The target is a sulfatase-modifying factor enzyme-like domain-containing protein from Nitrospinota bacterium.

Target sequence: MKLDAWIRLSAAALILAGGAASAAESKLDRKPVSAAEFWAYRRAGKSPPDTPKPPSAKDPAVNLTWHQANGFCASKHKRLPSVQEWIAACQARTIRFPWWIWEWTSTDAGKRGAGFKTLCGPGPVTCGCTHSYHTTWANQVKGFRCARSRPSVRLGLPPTPPQPQ

Starting nanobody (both chains are numbered sequentially): QVQLQESGGGLVQPGGSLRLSCAASGSLSNVVSRGWYRQAPGKQREQVATIYPGGYLRYADSVKGRFTISRDNAKNTVYLQMNSLKPEDTAVYYCNALHDNDERPSYDSWGQGTQVTVSS

Co-folded model of the target and the binder:
């Protein structure tokens, strides 16, 4: 019995798995960046925090700008996720939501103009990404998580963005 | 604008209880969280308890199991039930509302504060 037909089915499965694997191989951190991690980064880096600490060191870091979130991820050789990556991970249940926050993404909030980014969540409520915010603004319900900076994925799939609006 | 008014503070013995109330007036349509903070003399203001989007409740580690935050949406009022009070809970307690609507920087509304004193 020749394995050629099985190999072709495996190749087709790899193509389909490539699309699903690209979404599943998107390696978002399982949890948002914690307050302890972020405060340590801020103290070692450029500016000390000027807002009250959150109630627990294990809580998600909040009261931070997009630039601070992006800088943190870069310092760990990571990046902010795109909207598409965040939605896919949320729907696949590969990430955790220990707190109800919106999460910064790398995706521009198009029609809002320059300086706005899209945020996703809150994850326990929705896998949607309809919130937007200026990159220099911050508040106590906006945090972030990082994604790996080096996916080895070959892109051959269109983005699958549609979220209900 | 939203105005916040605290009530229910006072003097209490250790082990006692108090219930703080925070009534809000004005539009709450852009309010995404409400909570309680406290500030003791010579210390920074700290978060005590907060109601986050989706009804998620968060407490400072120092008050877990002793304090309970709740709300009555019909009265636009948030409560802080404080049980098993300790001298370390002595502070001015402030209620807070976070306003966020995507069109401008978010801002906080604060009450004037209510004194809680726990002493023998």
């Amino acid at each position: 019995m020749k394995l050629d037909a099985w190999i072709r089915l495996s190749a087709a499965a790899l193509i389909l798995a490539g699309g699903a694997a690209s979404a599943a191989e998107s390696k978002l951190d399982r949890k948002p960046v914690s307050a302890a991690e972020f405060w340590a980064y801020r103290r070692a880096g450029k500016s000390p925090p000027d807002t009250p600490k959150p109630p627990s060191a294990k809580d998600p870091a909040v009261n931070l700008t997009w630039h601070q979130a992006n800088g943190f991820c870069a310092s760990k050789h990571k990046r902010l996720p795109s909207v598409q990556e965040w939605i896919a991970a949320c729907q696949a249940r590969t990430i955790r939501f220990p707190w109800w926050i919106w999460e910064w993404t790398s995706t521009d909030a198009g029609k809002r103009g320059a300086g706005f980014k899209t945020l996703c969540g809150p994850g326990p409520v929705t896998c949607g990404c309809t919130h937007s915010y200026h990159t220099t603004w911050a508040n106590q319900v906006k945090g972030f998580r990082c994604a790996r900076s080096r996916p080895s994925v070959r892109l051959g799939l269109p983005p699958t963005p549609p979220q209900p609006q | 604008q939203v105005q916040l008014q605290e009530s229910g503070g006072g003097l209490v013995q250790p082990g006692g209880s108090l219930r703080l109330s925070c009534a809000a007036s004005g539009s709450l349509s852009n309010v995404v969280s409400r909570g309680w903070y406290r500030q003791a003399p010579g210390k920074q203001r700290e978060q005590v308890a907060t109601i986050y989007p989706g009804g998620y409740l968060r407490y400072a580690d120092s008050v877990k199991g002793r304090f309970t935050i709740s709300r009555d949406n019909a009265k636009n009022t948030v409560y802080l039930q404080m049980n098993s009070l300790k001298p370390e809970d002595t502070a001015v307690y402030y209620c807070n509302a976070l306003h966020d609507n995507d069109e401008r920087p978010s801002y906080d509304s604060w009450g004037q504060g209510t004194q809680v004193t726990v002493s023998s």

All structures and binding effects here are computed predictions, not measurements.

What does V32I/P105Q, in the binder's CDR1 and CDR3, do to the starting design?

Result: The model finds it more likely to bind, so it becomes the incumbent. The larger Ile32 rests against target Trp102, where valine met target Val141, while Gln105 keeps proline's contact with target Trp137. Binder framework residues Tyr37 and Gln44 gain contacts along the target's Thr51–Lys53 stretch, though binder Ser33 loses its hydrogen bond to target Gln140. Either edit could be responsible.

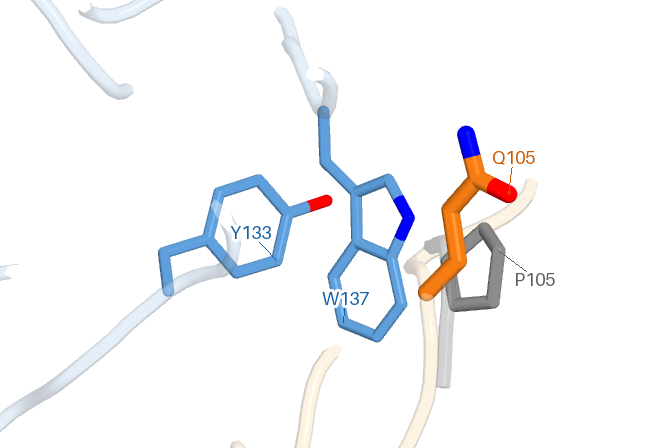
P105Q is shown near target Tyr133 and Trp137, with the old side chain gray, the new one orange and target residues blue. Only one of the repeated predictions is pictured each time, with dashes for its possible hydrogen bonds; the discussion ignores those that don't recur across predictions.

How does Y56L/D100E, in CDR2 and CDR3, compare with the incumbent?

Result: It is far less likely to bind, by the model. Leu56 lacks tyrosine's hydrogen bond to the target Pro98 backbone and only grazes target Trp99 and Trp100. Glu100 meets target His131, giving up aspartate's hydrogen bond to target Asn139 and salt bridge with Lys142. Its extra methylene may carry the charge past those partners.

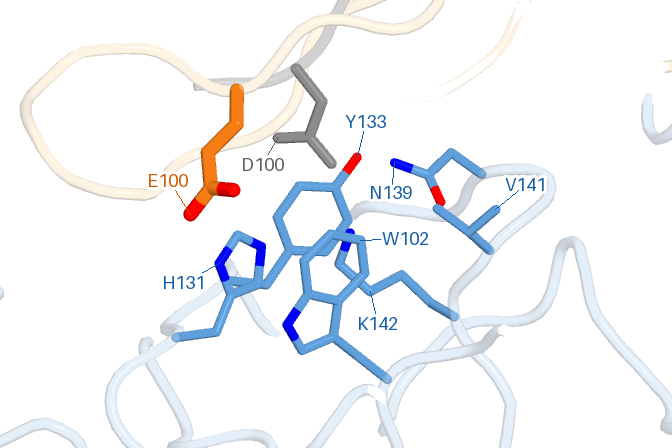
D100E is shown with target His131, Asn139 and Lys142.

What about the aromatic exchanges Y52W/Y56F/Y59F in CDR2?

Result: Binding becomes much less likely in the model. Trp52 adds target Trp99 to tyrosine's contacts with Trp100 and Val141. Phe56 stays against the same tryptophans but has no hydroxyl for the target Pro98 backbone, and Phe59 loses a faint touch on target Pro55. Binder Gln47 also loses its backbone pairing with target Lys53, so the added bulk may disturb the wider fit.

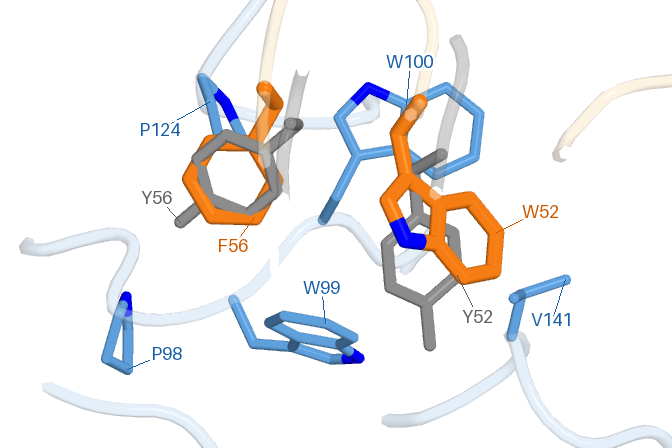
Y56F and Y52W are shown with target Pro98, Trp99, Trp100 and Val141.

How does Y56L fare with two CDR3 edits, as Y56L/R104S/D108N?

Result: This design is more likely to bind, by the model, and takes over as incumbent. Leu56 lies against target Trp99 and Trp100, so tyrosine's hydrogen bond appears dispensable. Ser104, like arginine, only skims target Tyr133 and Trp137, and neutral Asn108 preserves the hydrogen bond to target Gln140. Binder Asp100 gains a hydrogen bond to target His131. The earlier setback with Y56L now points toward D100E.

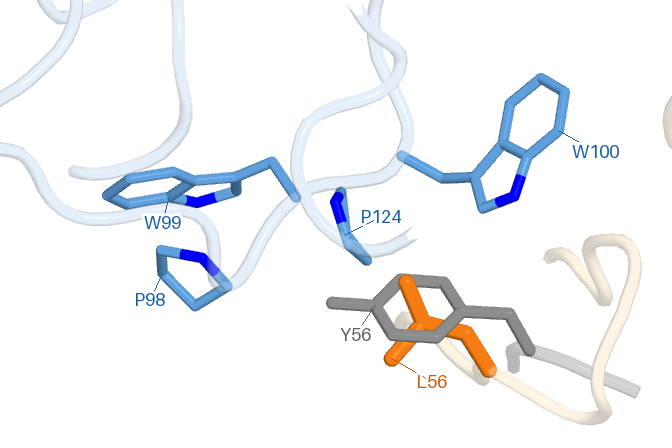
Y56L is shown with target Pro98, Trp99 and Trp100.

What happens with L57A/D100E, in CDR2 and CDR3?

Result: The predicted chance of binding falls sharply. Neither leucine nor alanine at binder position 57 holds a steady contact. Glu100 retains aspartate's bonds to target His131, Asn139 and Lys142, but the binder shifts and its Gln44 leaves target Thr51 and Lys53. The longer acid may keep those bonds only at a cost elsewhere.

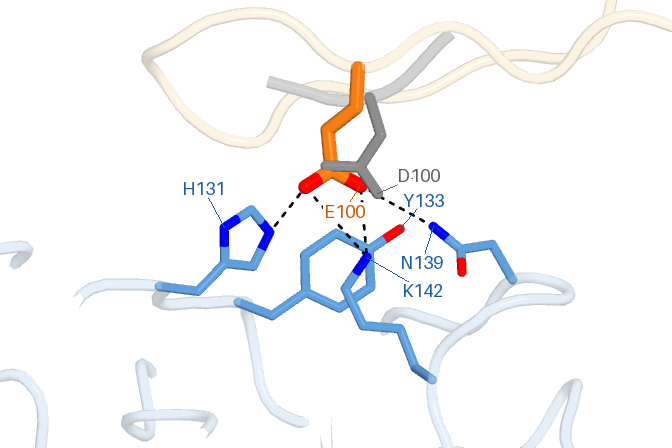
D100E is shown with target His131, Tyr133, Asn139 and Lys142, the old binder laid onto the new pose.

What is the effect of Y52W/D102L, in CDR2 and CDR3?

Result: By the model, this design is less likely to bind. Trp52 moves from target Trp100 and Val141 to Pro60, Trp99 and Ile101. Leu102 lies against target Trp102 and His131, without aspartate's hydrogen bonds to target Arg112 and Ser132. Framework contacts are again lost alongside Trp52, which may be too bulky here.

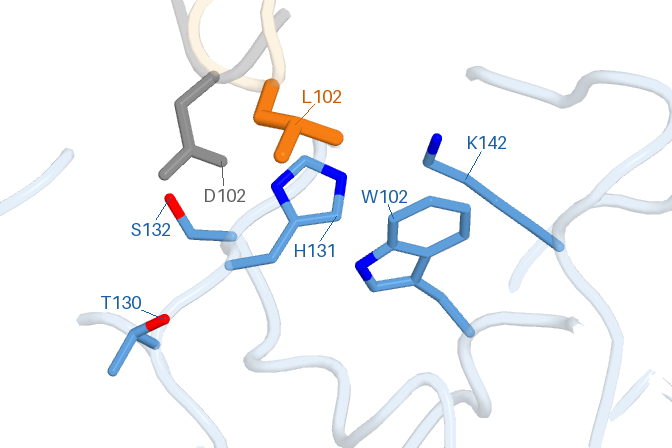
D102L is shown with target Trp102, His131 and Ser132.

How does I32L/L56F/D100R, touching every CDR, perform?

Result: The model rates binding far less likely. Leu32 trades target Trp100 for Val141, and Phe56 loses target Trp99. Arg100 still meets target His131 but drops the bonds to Asn139 and Lys142. Placing a positive charge near that lysine is a plausible cause.

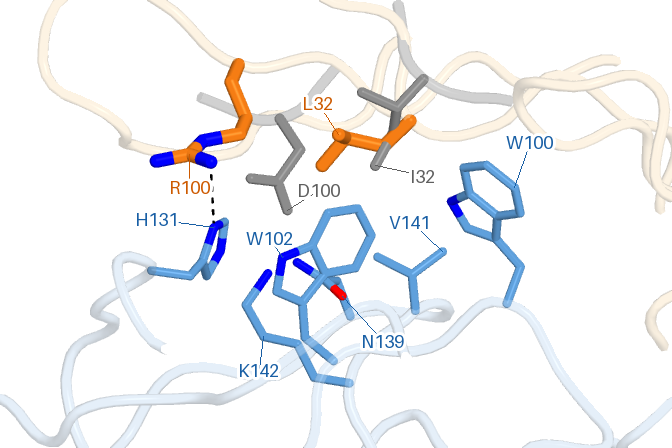
I32L and D100R are shown with target Trp100, Trp102, His131 and Lys142.

What comes of G54S/D100E, in CDR2 and CDR3?

Result: It is much less likely to bind, the model predicts. Ser54 reaches target Trp100, which glycine did not, but binder Ile32 and Leu56 lose that ring. Glu100 keeps target His131 while letting go of Asn139 and Lys142. Glutamate has now done poorly with different companion edits, suggesting that length matters as well as charge.

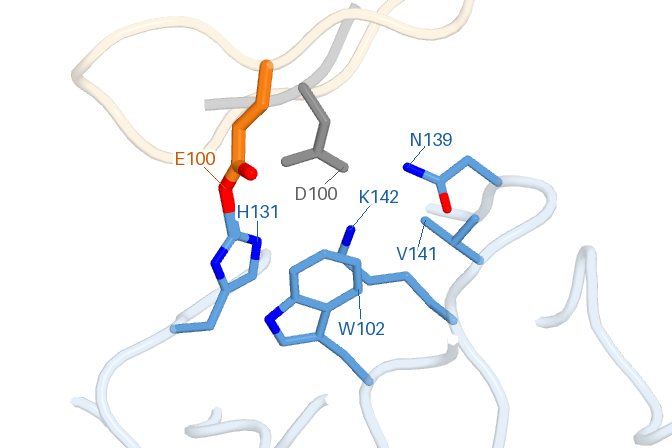
D100E is shown with target His131, Asn139 and Lys142.

What does D102G/Q105P do within CDR3?

Result: Binding is less likely, by the model. Gly102 keeps the backbone hydrogen bond to target Arg112 but loses aspartate's contacts with target His131 and Ser132. Pro105 meets target Trp137 as glutamine did. Binder Asp100 also loses its bond to target His131, so removing the nearby side chain may loosen the loop.

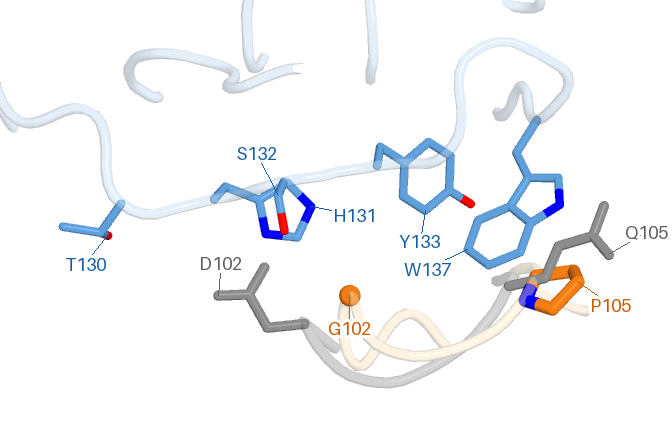
D102G and Q105P are shown with target His131, Ser132 and Trp137.

How does L57A/H99F, in CDR2 and CDR3, compare?

Result: The modelled likelihood of binding declines. Neither position holds a steady target contact before or after. Binder framework residues Gln44, Arg45 and Glu46 lose contacts with target Pro52 and Lys53, but the edited residues' own contacts do not explain why.

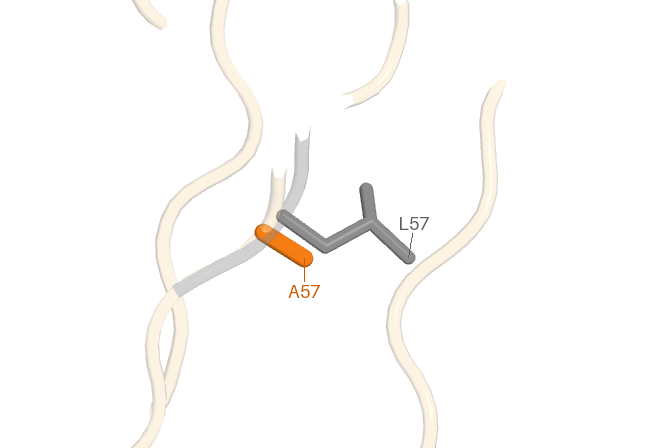
L57A is shown, with no target residue close enough to be drawn.

What follows from R58S/D100H/S104D, in CDR2 and CDR3?

Result: This design is far less likely to bind, by the model, which cannot place it reliably. In the incumbent, binder Arg58 forms a salt bridge with target Asp59, binder Asp100 pairs with target Lys142, and binder Ser104 is peripheral. Removing these complementary charges together probably hurts, though the new contacts are unknown.

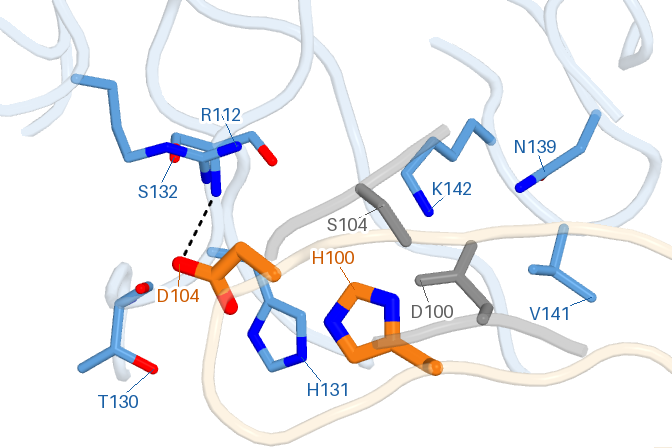
D100H and S104D are shown with target Arg112, His131, Asn139 and Lys142.

What about L56F/L98I/E103I, in CDR2 and CDR3?

Result: The model gives it a much lower chance of binding. Phe56 again loses target Trp99. Ile98 keeps target Asn139 and Gln140 but loses Val141, while Ile103 gains a backbone hydrogen bond to target Arg112, which glutamate only brushed. Binder Asp100 loses target Asn139 and Lys142, perhaps because isoleucine's branching near the backbone reshapes the loop.

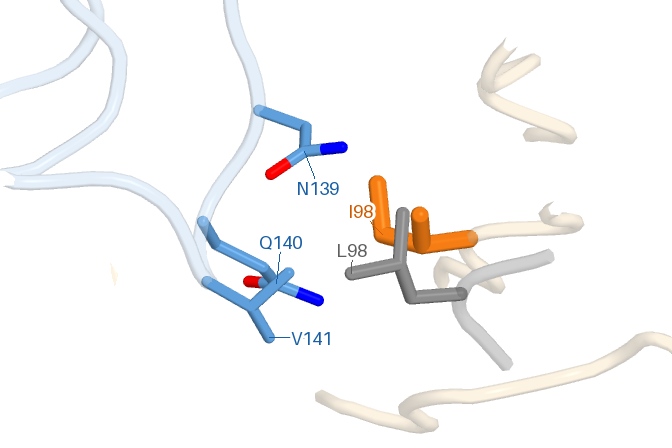
L98I is shown with target Asn139, Gln140 and Val141.

How do the polar CDR3 edits N101T/S106N fare?

Result: Predicted binding becomes far less likely. Thr101, like asparagine, hardly reaches target His131. Asn106 still bonds to target Asn139 but loses serine's hydrogen bonding to target Tyr133, and framework contacts fall away too. A small hydroxyl may fit between those target residues better than an amide.

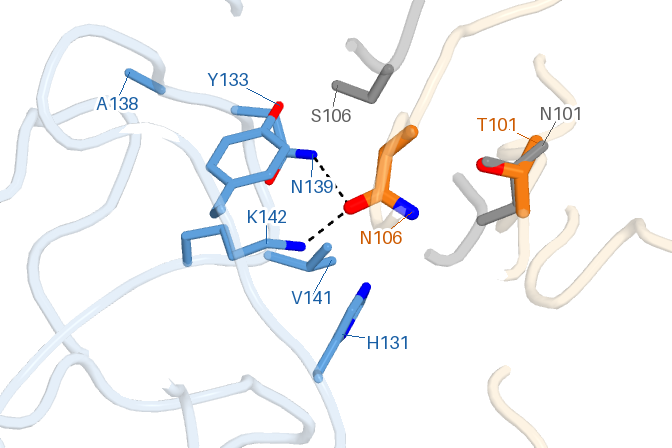
S106N and N101T are shown with target His131, Tyr133 and Asn139.

What does N96T/L98V do at the start of CDR3?

Result: It is much less likely to bind, by the model, and its placement is uncertain. In the incumbent, binder Asn96 lightly touches target Gln140, and binder Leu98 covers target Asn139, Gln140 and Val141. Valine, shorter and branched like isoleucine, may not span that surface.

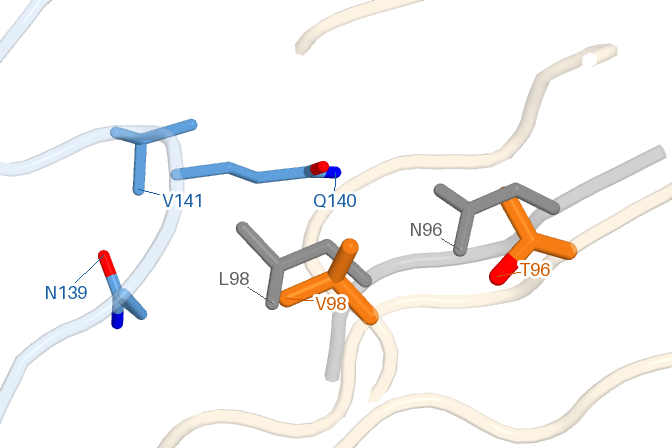
L98V and N96T are shown with target Asn139, Gln140 and Val141.

What happens with I32K/Y52R/N108D, spread across the CDRs?

Result: The model judges binding far less likely and finds no dependable arrangement. Binder Ile32 and Tyr52 had covered target Trp100, Trp102 and Val141 between them. Two positive side chains may suit that largely nonpolar patch poorly. Asp108 is a weaker suspect, since it previously bonded to target Gln140 just as asparagine does.

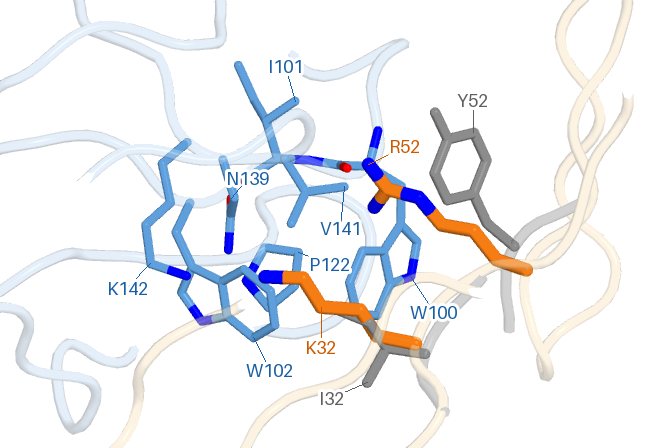
I32K and Y52R are shown with target Trp100, Trp102 and Val141, the variant laid onto the earlier design's pose.

How does I32E/D102F/S104T, in CDR1 and CDR3, perform?

Result: It is more likely to bind, by the model, and becomes the incumbent. Glu32 turns isoleucine's nonpolar contact with target Trp100 into a hydrogen bond and stays against target Trp102. Phe102 gives up aspartate's bond to target Ser132, keeps the backbone bond to Arg112, and nestles among target Trp102, Leu119, His131, Tyr133 and Lys142. Thr104 remains peripheral. Filling this aromatic-rich pocket plausibly helps, though no edit is isolated.

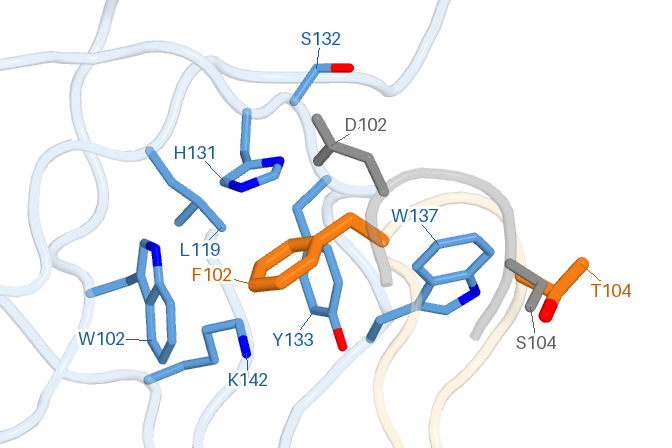
D102F and S104T are shown with target Trp102, Leu119, His131, Tyr133 and Lys142.

What is the effect of L56R/L57A in CDR2?

Result: The modelled chance of binding rises, and both edits join the incumbent. Arg56 leaves target Trp100 but stays against Trp99, where its positive charge could favor the aromatic ring. Ala57, unlike leucine, grazes target Trp99, and binder Tyr52 gains that residue while losing target Val141. L57A also appeared in poorer designs, so its own contribution is unclear.

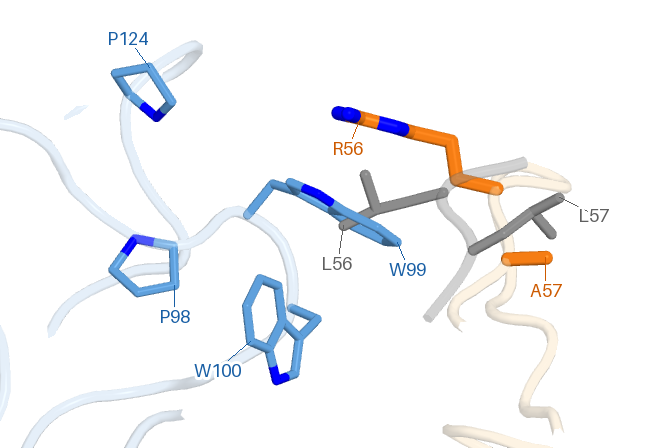
L56R and L57A are shown with target Pro98, Trp99 and Trp100.

What comes of R56Y/F102L, in CDR2 and CDR3?

Result: By the model, binding is far less likely. Tyr56 meets target Trp100 and Pro124 instead of Trp99. Leu102 keeps target Trp102 and His131 but loses Leu119, Tyr133, Lys142 and the backbone bond to Arg112. The binder shifts and sheds framework contacts. Leucine seems unable to fill the pocket as the ring does.

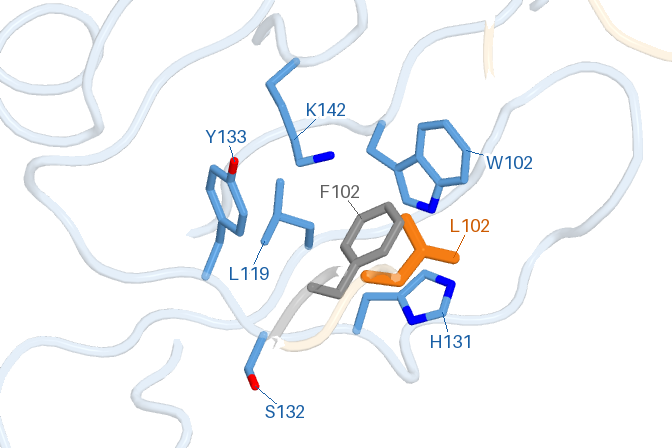
F102L is shown with target Trp102, Leu119, His131, Tyr133 and Lys142.

The best design overall is the one completed by L56R/L57A. It carries V32E/Y56R/L57A/D102F/R104T/P105Q/D108N relative to the start and is far more likely to bind, by the model, with a confidently predicted interface.

Final sequence: QVQLQESGGGLVQPGGSLRLSCAASGSLSNVESRGWYRQAPGKQREQVATIYPGGRARYADSVKGRFTISRDNAKNTVYLQMNSLKPEDTAVYYCNALHDNFETQSYNSWGQGTQVTVSS

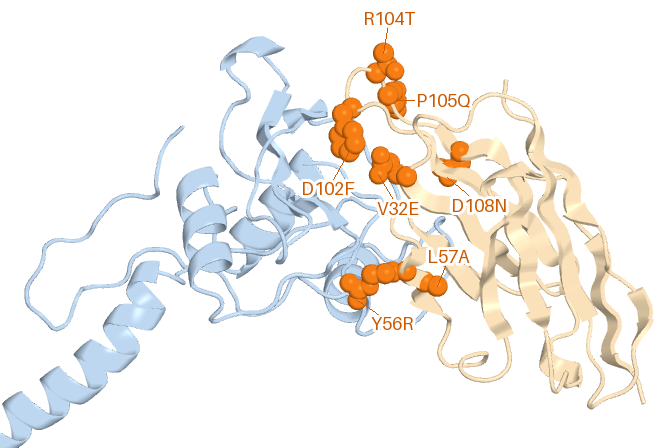
The final complex is shown with the target pale blue, the binder pale orange and side chains that differ from the start as orange spheres.

Because edits always came in groups, the preferences of individual positions are inferences. In CDR3, the predictions favor a short acid at binder position 100 for target Asn139 and Lys142, and an aromatic ring at binder position 102 for the pocket around target Trp102, Leu119, His131 and Tyr133. They also favor binder Leu98 across target Asn139–Val141, small polar Ser106 beside target Tyr133, and amides at binder positions 96 and 108 for target Gln140.

In CDR2, they favor Tyr52 and Arg56 against the target's Trp99–Trp100 patch, with binder Arg58 pairing with target Asp59. Binder position 32 accepts isoleucine or glutamate near the target's tryptophans. The framework matters too: binder Tyr37, Gln44–Gln47, Ala60 and Asp61 lie along target Thr51–Pro55, and many poorer designs loosen this contact.

The predictions argue against replacing binder Asp100, even with glutamate. They also disfavor tryptophan or arginine at binder position 52, phenylalanine at 56, isoleucine or valine at 98, glycine or leucine at 102, and asparagine at 106.